The target was an Activator of Hsp90 ATPase homologue 1/2-like C-terminal domain-containing protein from Actinomycetota.

Target sequence: MTVGRSKDAGWMIGVSETVASPVATVWDFMLSQDGLATWLGGDVTLQPEKGAPYETADGTTGEVRGFREHDRVRLTWRPKDRAHESTIQFTVSAKGNKGDKTTLRFHQERLTGPEEREAQRVHWRGVLDTIVHKLGNRD

Starting nanobody, numbered sequentially along the chain: QVQLVESGGGLVQAGGSLRLSCAASGFTISGKFLAWYRQAPGKEREWVAAILPRSGATKYADSVKGRFTISRDNAKNTVYLQMNSLKPEDTAVYYCYVYLGVDYWGQGTQVTVSA

Co-folded model of the target and the binder:
Amino acid sequence: MTVGRSKDAGWMIGVSETVASPVATVWDFMLSQDGLATWLGGDVTLQPEKGAPYETADGTTGEVRGFREHDRVRLTWRPKDRAHESTIQFTVSAKGNKGDKTTLRFHQERLTGPEEREAQRVHWRGVLDTIVHKLGNRD
Amino acid sequence: QVQLVESGGGLVQAGGSLRLSCAASGFTISGKFLAWYRQAPGKEREWVAAILPRSGATKYADSVKGRFTISRDNAKNTVYLQMNSLKPEDTAVYYCYVYLGVDYWGQGTQVTVSA
Repeated sequence: MTVGRSKDAGWMIGVSETVASPVATVWDFMLSQDGLATWLGGDVTLQPEKGAPYETADGTTGEVRGFREHDRVRLTWRPKDRAHESTIQFTVSAKGNKGDKTTLRFHQERLTGPEEREAQRVHWRGVLDTIVHKLGNRD
Repeated sequence: QVQLVESGGGLVQAGGSLRLSCAASGFTISGKFLAWYRQAPGKEREWVAAILPRSGATKYADSVKGRFTISRDNAKNTVYLQMNSLKPEDTAVYYCYVYLGVDYWGQGTQVTVSA
């Protein structure tokens, strides 16, 4: 993982994992109720229109900034008790040429410093591990 | 049975006002994500306004900020869209929307703004 600061994006972090499922399967899970509850928060849906707002059951708010089916979702993101908003994104991409594996990646930018970056890396790694576990149990 | 029924559309001259209503039945609107969308002929549906379920905050697309106001009357179980300073580009079918674990859409009401 590349650690550092971009002038336009502030501090950033990324985590990824290979999932033994096709892209469409991983994508559908990420936008399902169970998936959304895992990585974003409960009782929420995302509409693909740029600028459309969201609010989760636990008070996380933001707006859709990008939505490309079977590719990526990009959101502004502010949990209820956080002082500032950041930008999060997940991407799905095919791994290999057999159509049976997907790289799922989370990326977060506009973090304020190295302490927040490390805390968020731990957070998103935990989220990612949970998602991989849930997808592995769908057999 | 969940239903959303829009009304209040019509023909109006540019600069005029309309108030759309969305009568909800089969659920209570309090505490729900409520929104208005619109779709002009040949264009993709776009989000117009929303009320967030927890905070009650209202949000607006840039194209309508300052001109449109979303509101609700919980006693009447009705969501409103007050549209002021209407422009020809506001011409569209307007749809009421609610999220109740799945998406529900109304049938739409036509708004036509003449020059």

All structures and changes in binding described here were predicted by computation, and none was measured.

The first candidate changed the binder's Arg54 to Asn and Lys59 to Val, both in CDR2, and predicted affinity fell far below that of the starting design, which remained the baseline. Arg54 had lain against target Glu55 and Ala57, hydrogen bonding through its backbone to Glu55 and also bonding to the backbone of Ala57. Lys59 had rested on target Pro53. Shorter side chains may have lost that reach, but the candidate could not be placed reliably on the target.

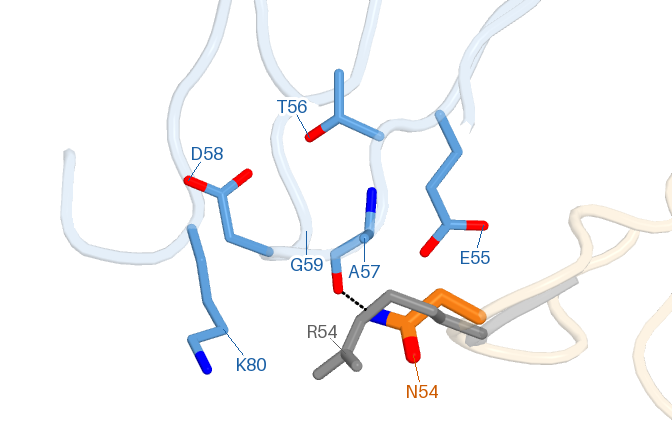
Arg54 to Asn, with the old side chain in gray, the new one in orange, and target residues including Glu55, Ala57 and Lys80 in blue. Here and below, any dashes link polar atoms that lie close in one sampled model; the discussion ignores those that don't recur across predictions.

Arg54 to Gly, made alone, also underperformed greatly in silico. No dependable binding mode emerged. Glycine removed the side chain that had covered target Glu55 and Ala57 and probably loosened the loop. Any relief from taking a positive charge away from nearby target Lys80 was apparently outweighed.

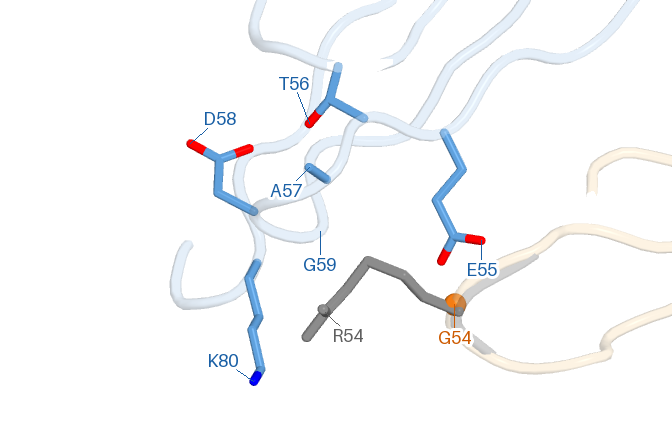
Arg54 to Gly, overlaid on the baseline pose near target Glu55, Ala57 and Lys80.

With Ala50 to Val and Ser55 to Ala in CDR2, plus Tyr97 to Asn in CDR3, predicted affinity fell steeply. Ala50 had touched target Pro53, while Ser55 and Tyr97 had hydrogen bonded to target Glu55 and Gln47, respectively. The new arrangement was uncertain, and the effect of added bulk could not be separated from that of the lost hydroxyls.

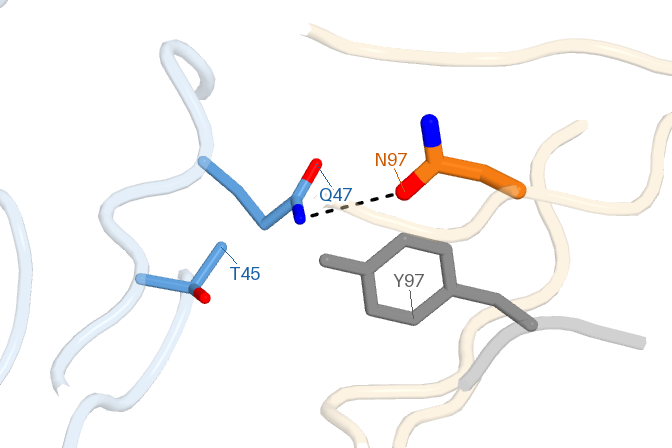
Tyr97 to Asn beside target Thr45 and Gln47.

A candidate pairing Leu52 to Phe with Lys59 to Gln underperformed the baseline by a wide margin in silico. Both original CDR2 residues had leaned on target Pro53, and Leu52 also reached target Glu55. A rigid ring may have fitted poorly in leucine's space, though no trustworthy complex was available to show it.

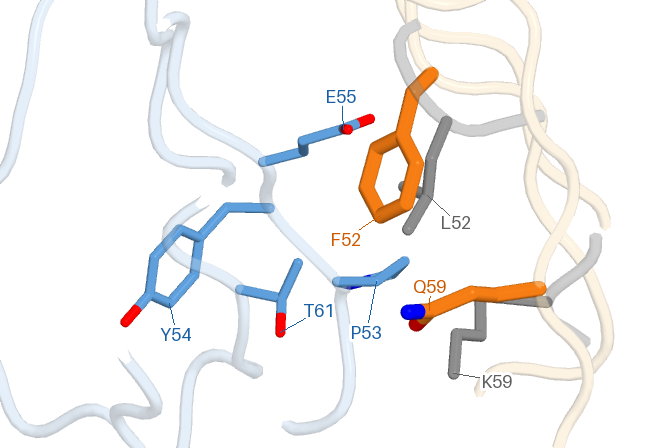
Leu52 to Phe and Lys59 to Gln near target Pro53, Tyr54 and Glu55.

Leu52 to Ile, Ser55 to Val and Tyr99 to Leu together brought a large fall in predicted affinity. In CDR3, Tyr99 had lain against target Val44 and Thr45 and hydrogen bonded to Gln33 and the Val44 backbone. The replacements at 55 and 99 had no side-chain hydrogen-bonding groups, a plausible cost, but their contacts were unresolved.

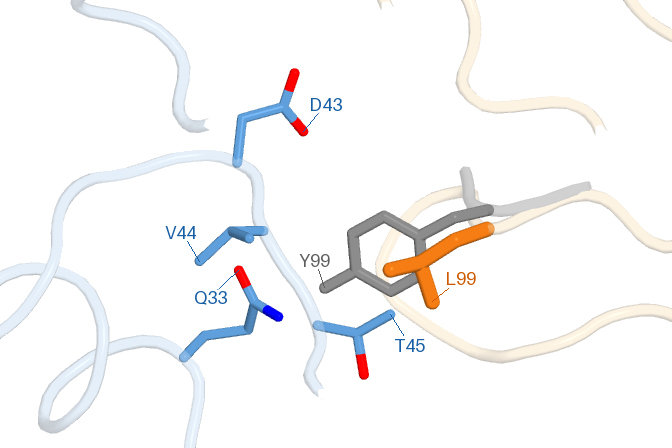
Tyr99 to Leu, overlaid on the baseline pose beside target Gln33, Val44 and Thr45.

When Arg54 to Asn was combined with Tyr97 to Gln, predicted affinity again fell sharply. The binder took up no clear position. Both amides could form hydrogen bonds in principle, but they were shorter than the residues that had reached target Ala57 and Gln47, so polarity alone seemed insufficient at one or both sites.

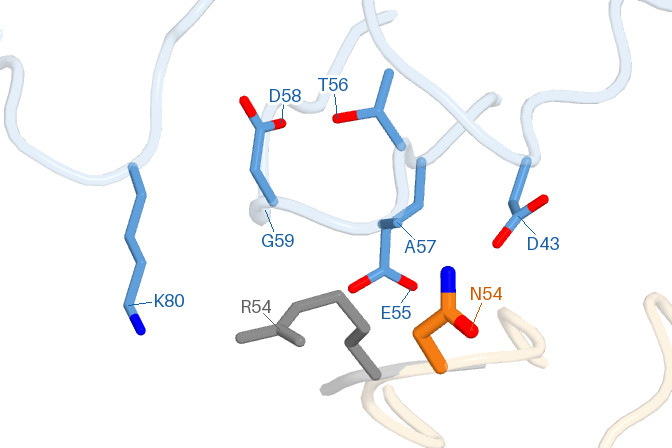
Arg54 to Asn, shown with target residues including Glu55, Thr56 and Ala57.

The candidate carrying Phe33 to Tyr in CDR1 and Lys59 to Phe strongly underperformed in silico. Both original side chains had contacted target Pro53. One mutation added only a hydroxyl, whereas the other exchanged a flexible, charged chain for a bulky ring. Without a reliable structure, neither could be assigned the loss.

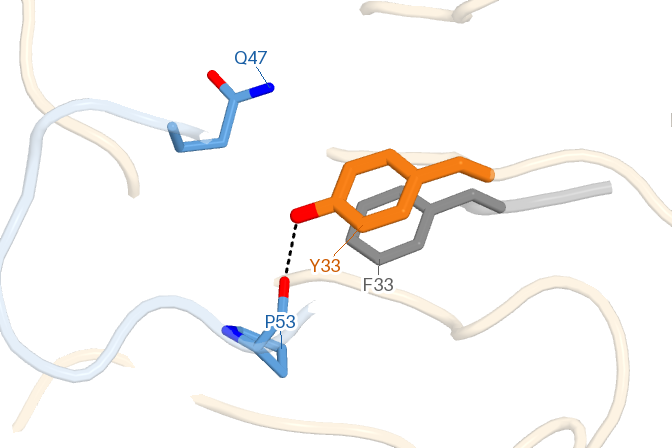
Phe33 to Tyr, shown with target Gln47 and Pro53.

Ser55 to Arg, on its own, made predicted affinity fall heavily. Serine had hydrogen bonded to target Glu55 through both backbone and side chain. Arginine offered a complementary charge, yet yielded no convincing complex. This suggested that the glutamate was better served by a small, closely placed donor than by a long cation.

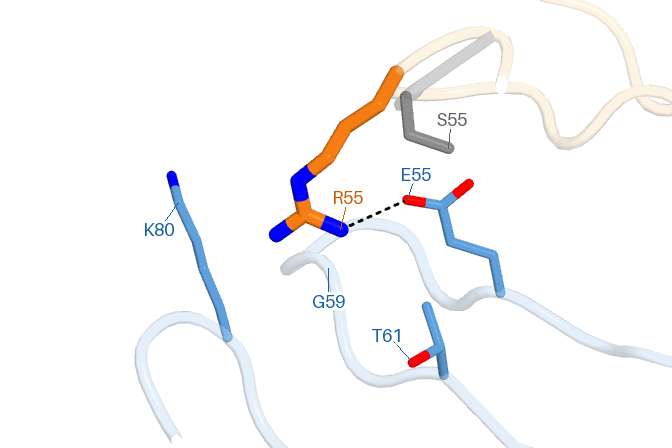
Ser55 to Arg near target Glu55, Gly59, Thr61 and Lys80.

Ser55 to Arg, joined by Lys59 to Phe and Asp103 to Ser, underperformed in silico, leaving the starting design as the baseline. Asp103 in CDR3 had only grazed target Thr45 and Gln47. The loss was milder than with Arg55 alone, but the binder's placement was too uncertain for contacts to explain why.

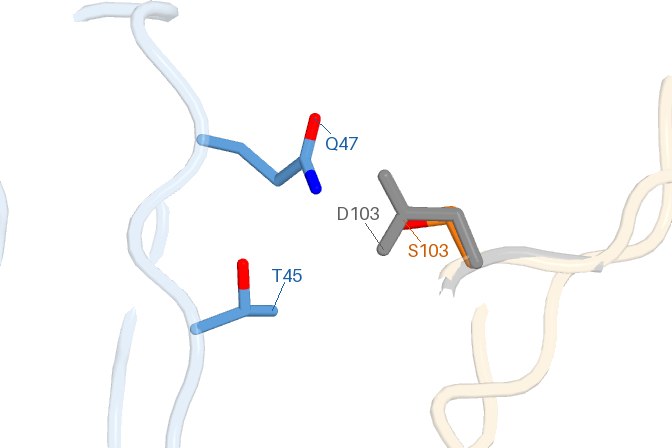
Asp103 to Ser, overlaid on the baseline pose beside target Thr45 and Gln47.

With Ile29 to Val and Leu34 to Ser in CDR1, plus Tyr99 to Trp, predicted affinity rose greatly. Neither CDR1 position touched the target consistently, before or after. Trp99 gave up the tyrosine's hydrogen bonds but lay against target Gln33 as well as Val44 and Thr45, and binder Tyr97 gained packing against target Gln47. The broader indole ring may have covered this patch well enough to repay the lost bonds, although indirect help from CDR1 could not be excluded. All three mutations entered the baseline.

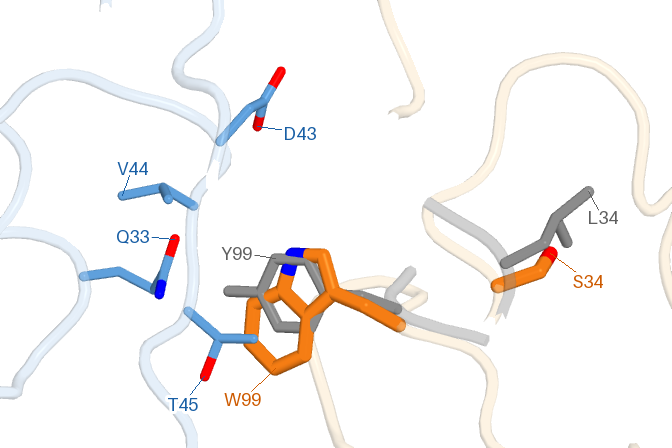
Tyr99 to Trp and Leu34 to Ser, shown with target Gln33, Asp43, Val44 and Thr45.

Ala50 to Tyr, Arg54 to Gln and Trp99 to Thr produced a candidate that far underperformed the new baseline in silico. It put a large ring where a methyl group had met target Pro53, shortened the side chain lying along target Glu55 and Gly59, and removed the indole from target Gln33, Val44 and Thr45. Any of these could have contributed, and no well-defined complex remained.

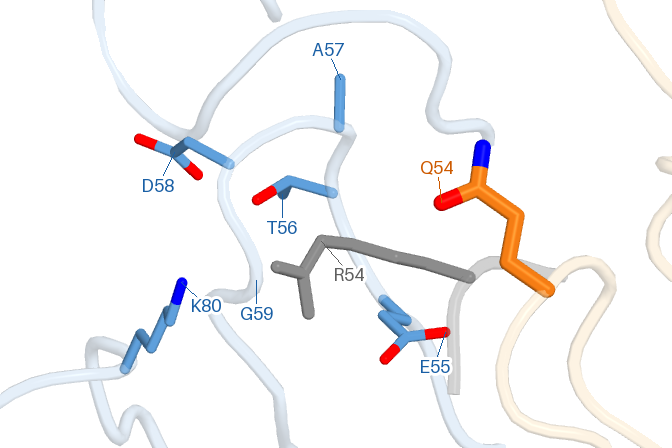
Arg54 to Gln, overlaid on the baseline pose near target Glu55, Ala57 and Gly59.

After the single mutation Ser55 to Ala, predicted affinity fell drastically. The change deleted only the hydroxyl that had bonded to target Glu55, yet the binder could no longer be positioned with confidence. Together with the valine and arginine candidates, this implied that the site depended on serine's hydrogen bond and that small size was not enough.

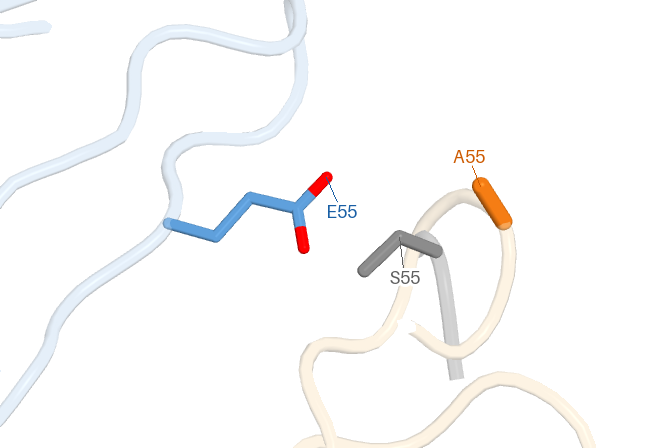
Ser55 to Ala beside target Glu55.

Phe33 to Tyr, this time alone, outperformed the baseline in silico and was carried forward. The ring stayed against target Pro53 and gained a hydrogen bond to that residue's backbone. The hydroxyl probably satisfied a carbonyl oxygen at no cost to packing. The earlier loss with this mutation may therefore have come from its partner, Lys59 to Phe, or from the different background.

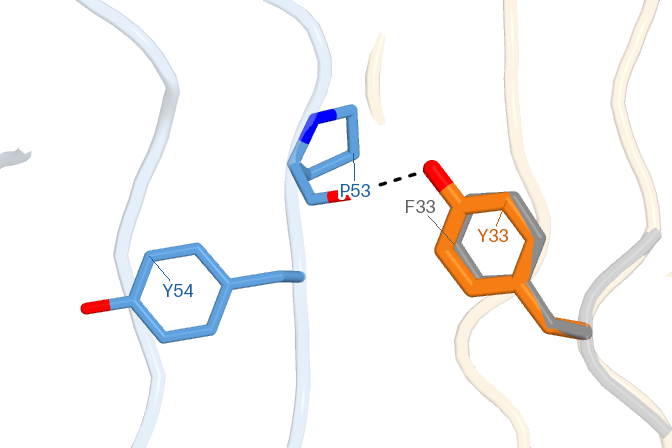
Phe33 to Tyr beside target Pro53 and Tyr54.

Changing Tyr97 to Thr caused a steep fall in predicted affinity. In this baseline, the tyrosine had hydrogen bonded to target Thr45 while resting against Gln47. Threonine kept a hydroxyl but held it much nearer the backbone. Its contacts could not be established, though the asparagine and glutamine candidates were likewise consistent with a need for the ring's length and surface.

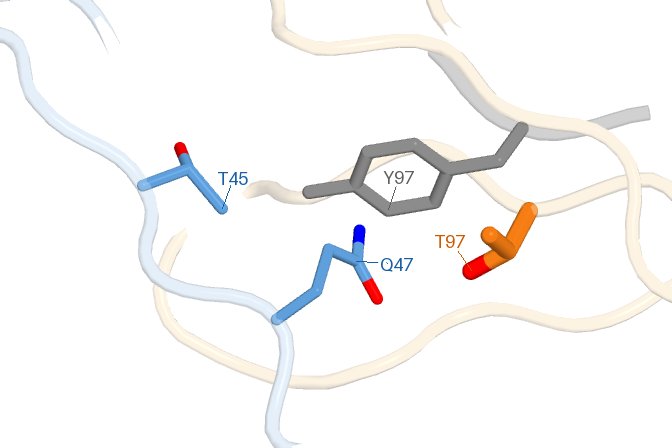
Tyr97 to Thr beside target Thr45 and Gln47.

With Thr58 to Ile in CDR2 and Leu100 to Arg in CDR3, predicted affinity rose, and both mutations joined the baseline. Neither position made a lasting target contact in either form, so contacts did not explain the gain. Altered loop preferences, or added positive charge opposite a fairly acidic site, were only possibilities.

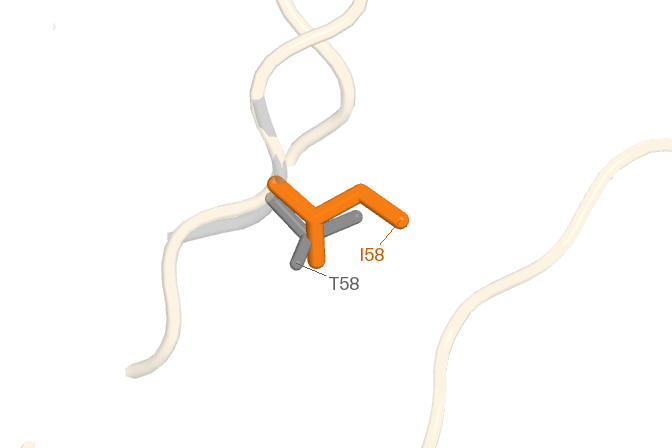
Thr58 to Ile, with no target residue close enough to be drawn.

Tyr33 to Arg, Leu52 to Phe and Arg54 to Glu, taken together, severely underperformed in silico. The candidate lost the aromatic ring at target Pro53, enlarged another side chain touching that proline, and put a negative charge at a position that had adjoined target Glu55. Repulsion was a reasonable suspect, but it was not isolated and the modelled geometry was unreliable.

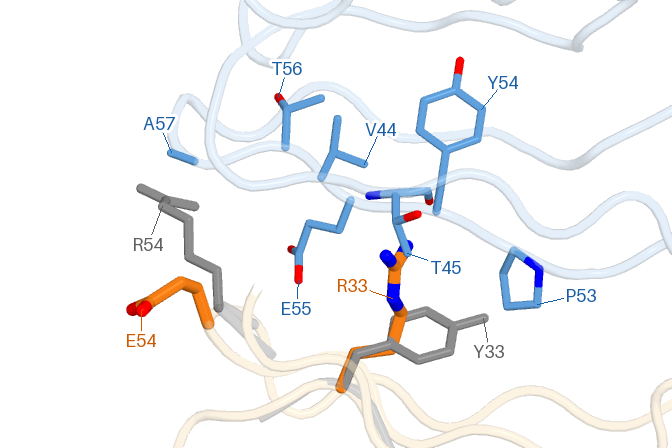
Arg54 to Glu and Tyr33 to Arg, overlaid on the baseline pose with target residues including Pro53, Glu55 and Ala57.

Mutating the binder's own Pro53 to Gly made predicted affinity fall, and the baseline was kept. This CDR2 proline had pressed against target Glu55, which glycine scarcely reached. Besides losing that packing, the loop may have become more flexible just beside its hydrogen-bonding residues, Arg54 and Ser55.

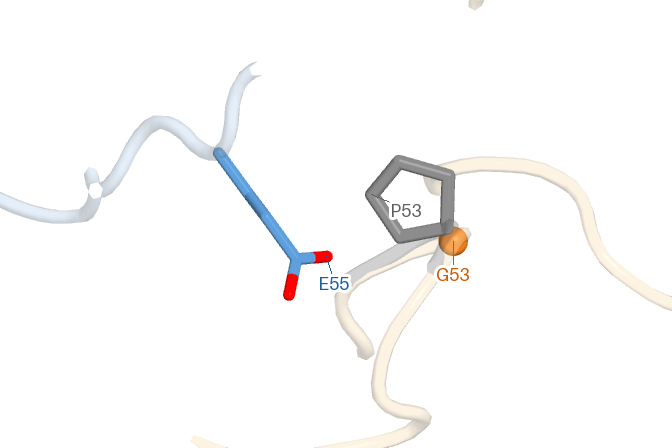
Binder Pro53 to Gly beside target Glu55.

The best design overall carried Ile29 to Val, Phe33 to Tyr, Leu34 to Ser, Thr58 to Ile, Tyr99 to Trp and Leu100 to Arg. It far outperformed the starting nanobody in silico, and its interface was predicted with confidence.

Final sequence: QVQLVESGGGLVQAGGSLRLSCAASGFTVSGKYSAWYRQAPGKEREWVAAILPRSGAIKYADSVKGRFTISRDNAKNTVYLQMNSLKPEDTAVYYCYVWRGVDYWGQGTQVTVSA

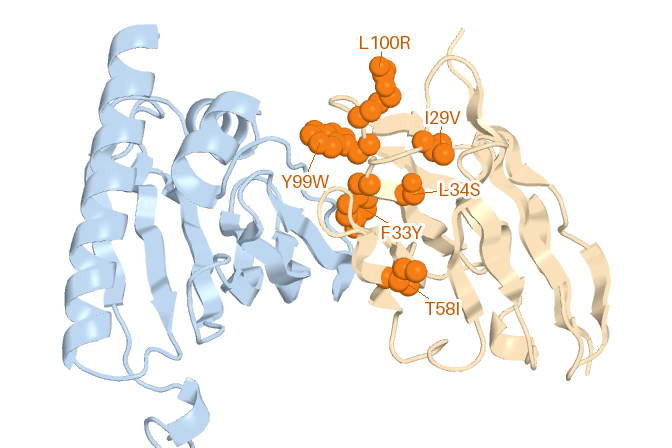
The whole final complex, with the target in pale blue, the binder in pale orange and side chains that differ from the start as orange spheres.

The predictions favored a binder that gripped the target strand bearing Pro53 and Glu55. The target's proline was surrounded by binder Tyr33, Trp47, Ala50, Leu52 and Lys59, with tyrosine preferred at 33, apparently for combining a ring with a hydrogen bond to the target backbone. Target Glu55 was best met by a rigid Pro53, a long Arg54 and the compact hydroxyl of Ser55 in the binder.

Along target Asp43 to Gln47, the predictions favored large aromatics: Trp99, which also reached target Gln33, and Tyr97. In the final model, binder Asp103 added a hydrogen bond to target Gln47, framework Tyr37 lay against Gln47 and Glu49, and framework Arg45 formed a salt bridge with Glu49, although none of these three was tested alone.

The clearest changes to avoid, for predicted affinity, were glycine at binder position 53 or 54, alanine or arginine at 55, and threonine at 97. Bulkier residues at 50 and 52, replacements for Lys59, an acid at 54 and nonaromatic residues at 33 or 99 were disfavored only in combinations, so those warnings were less certain.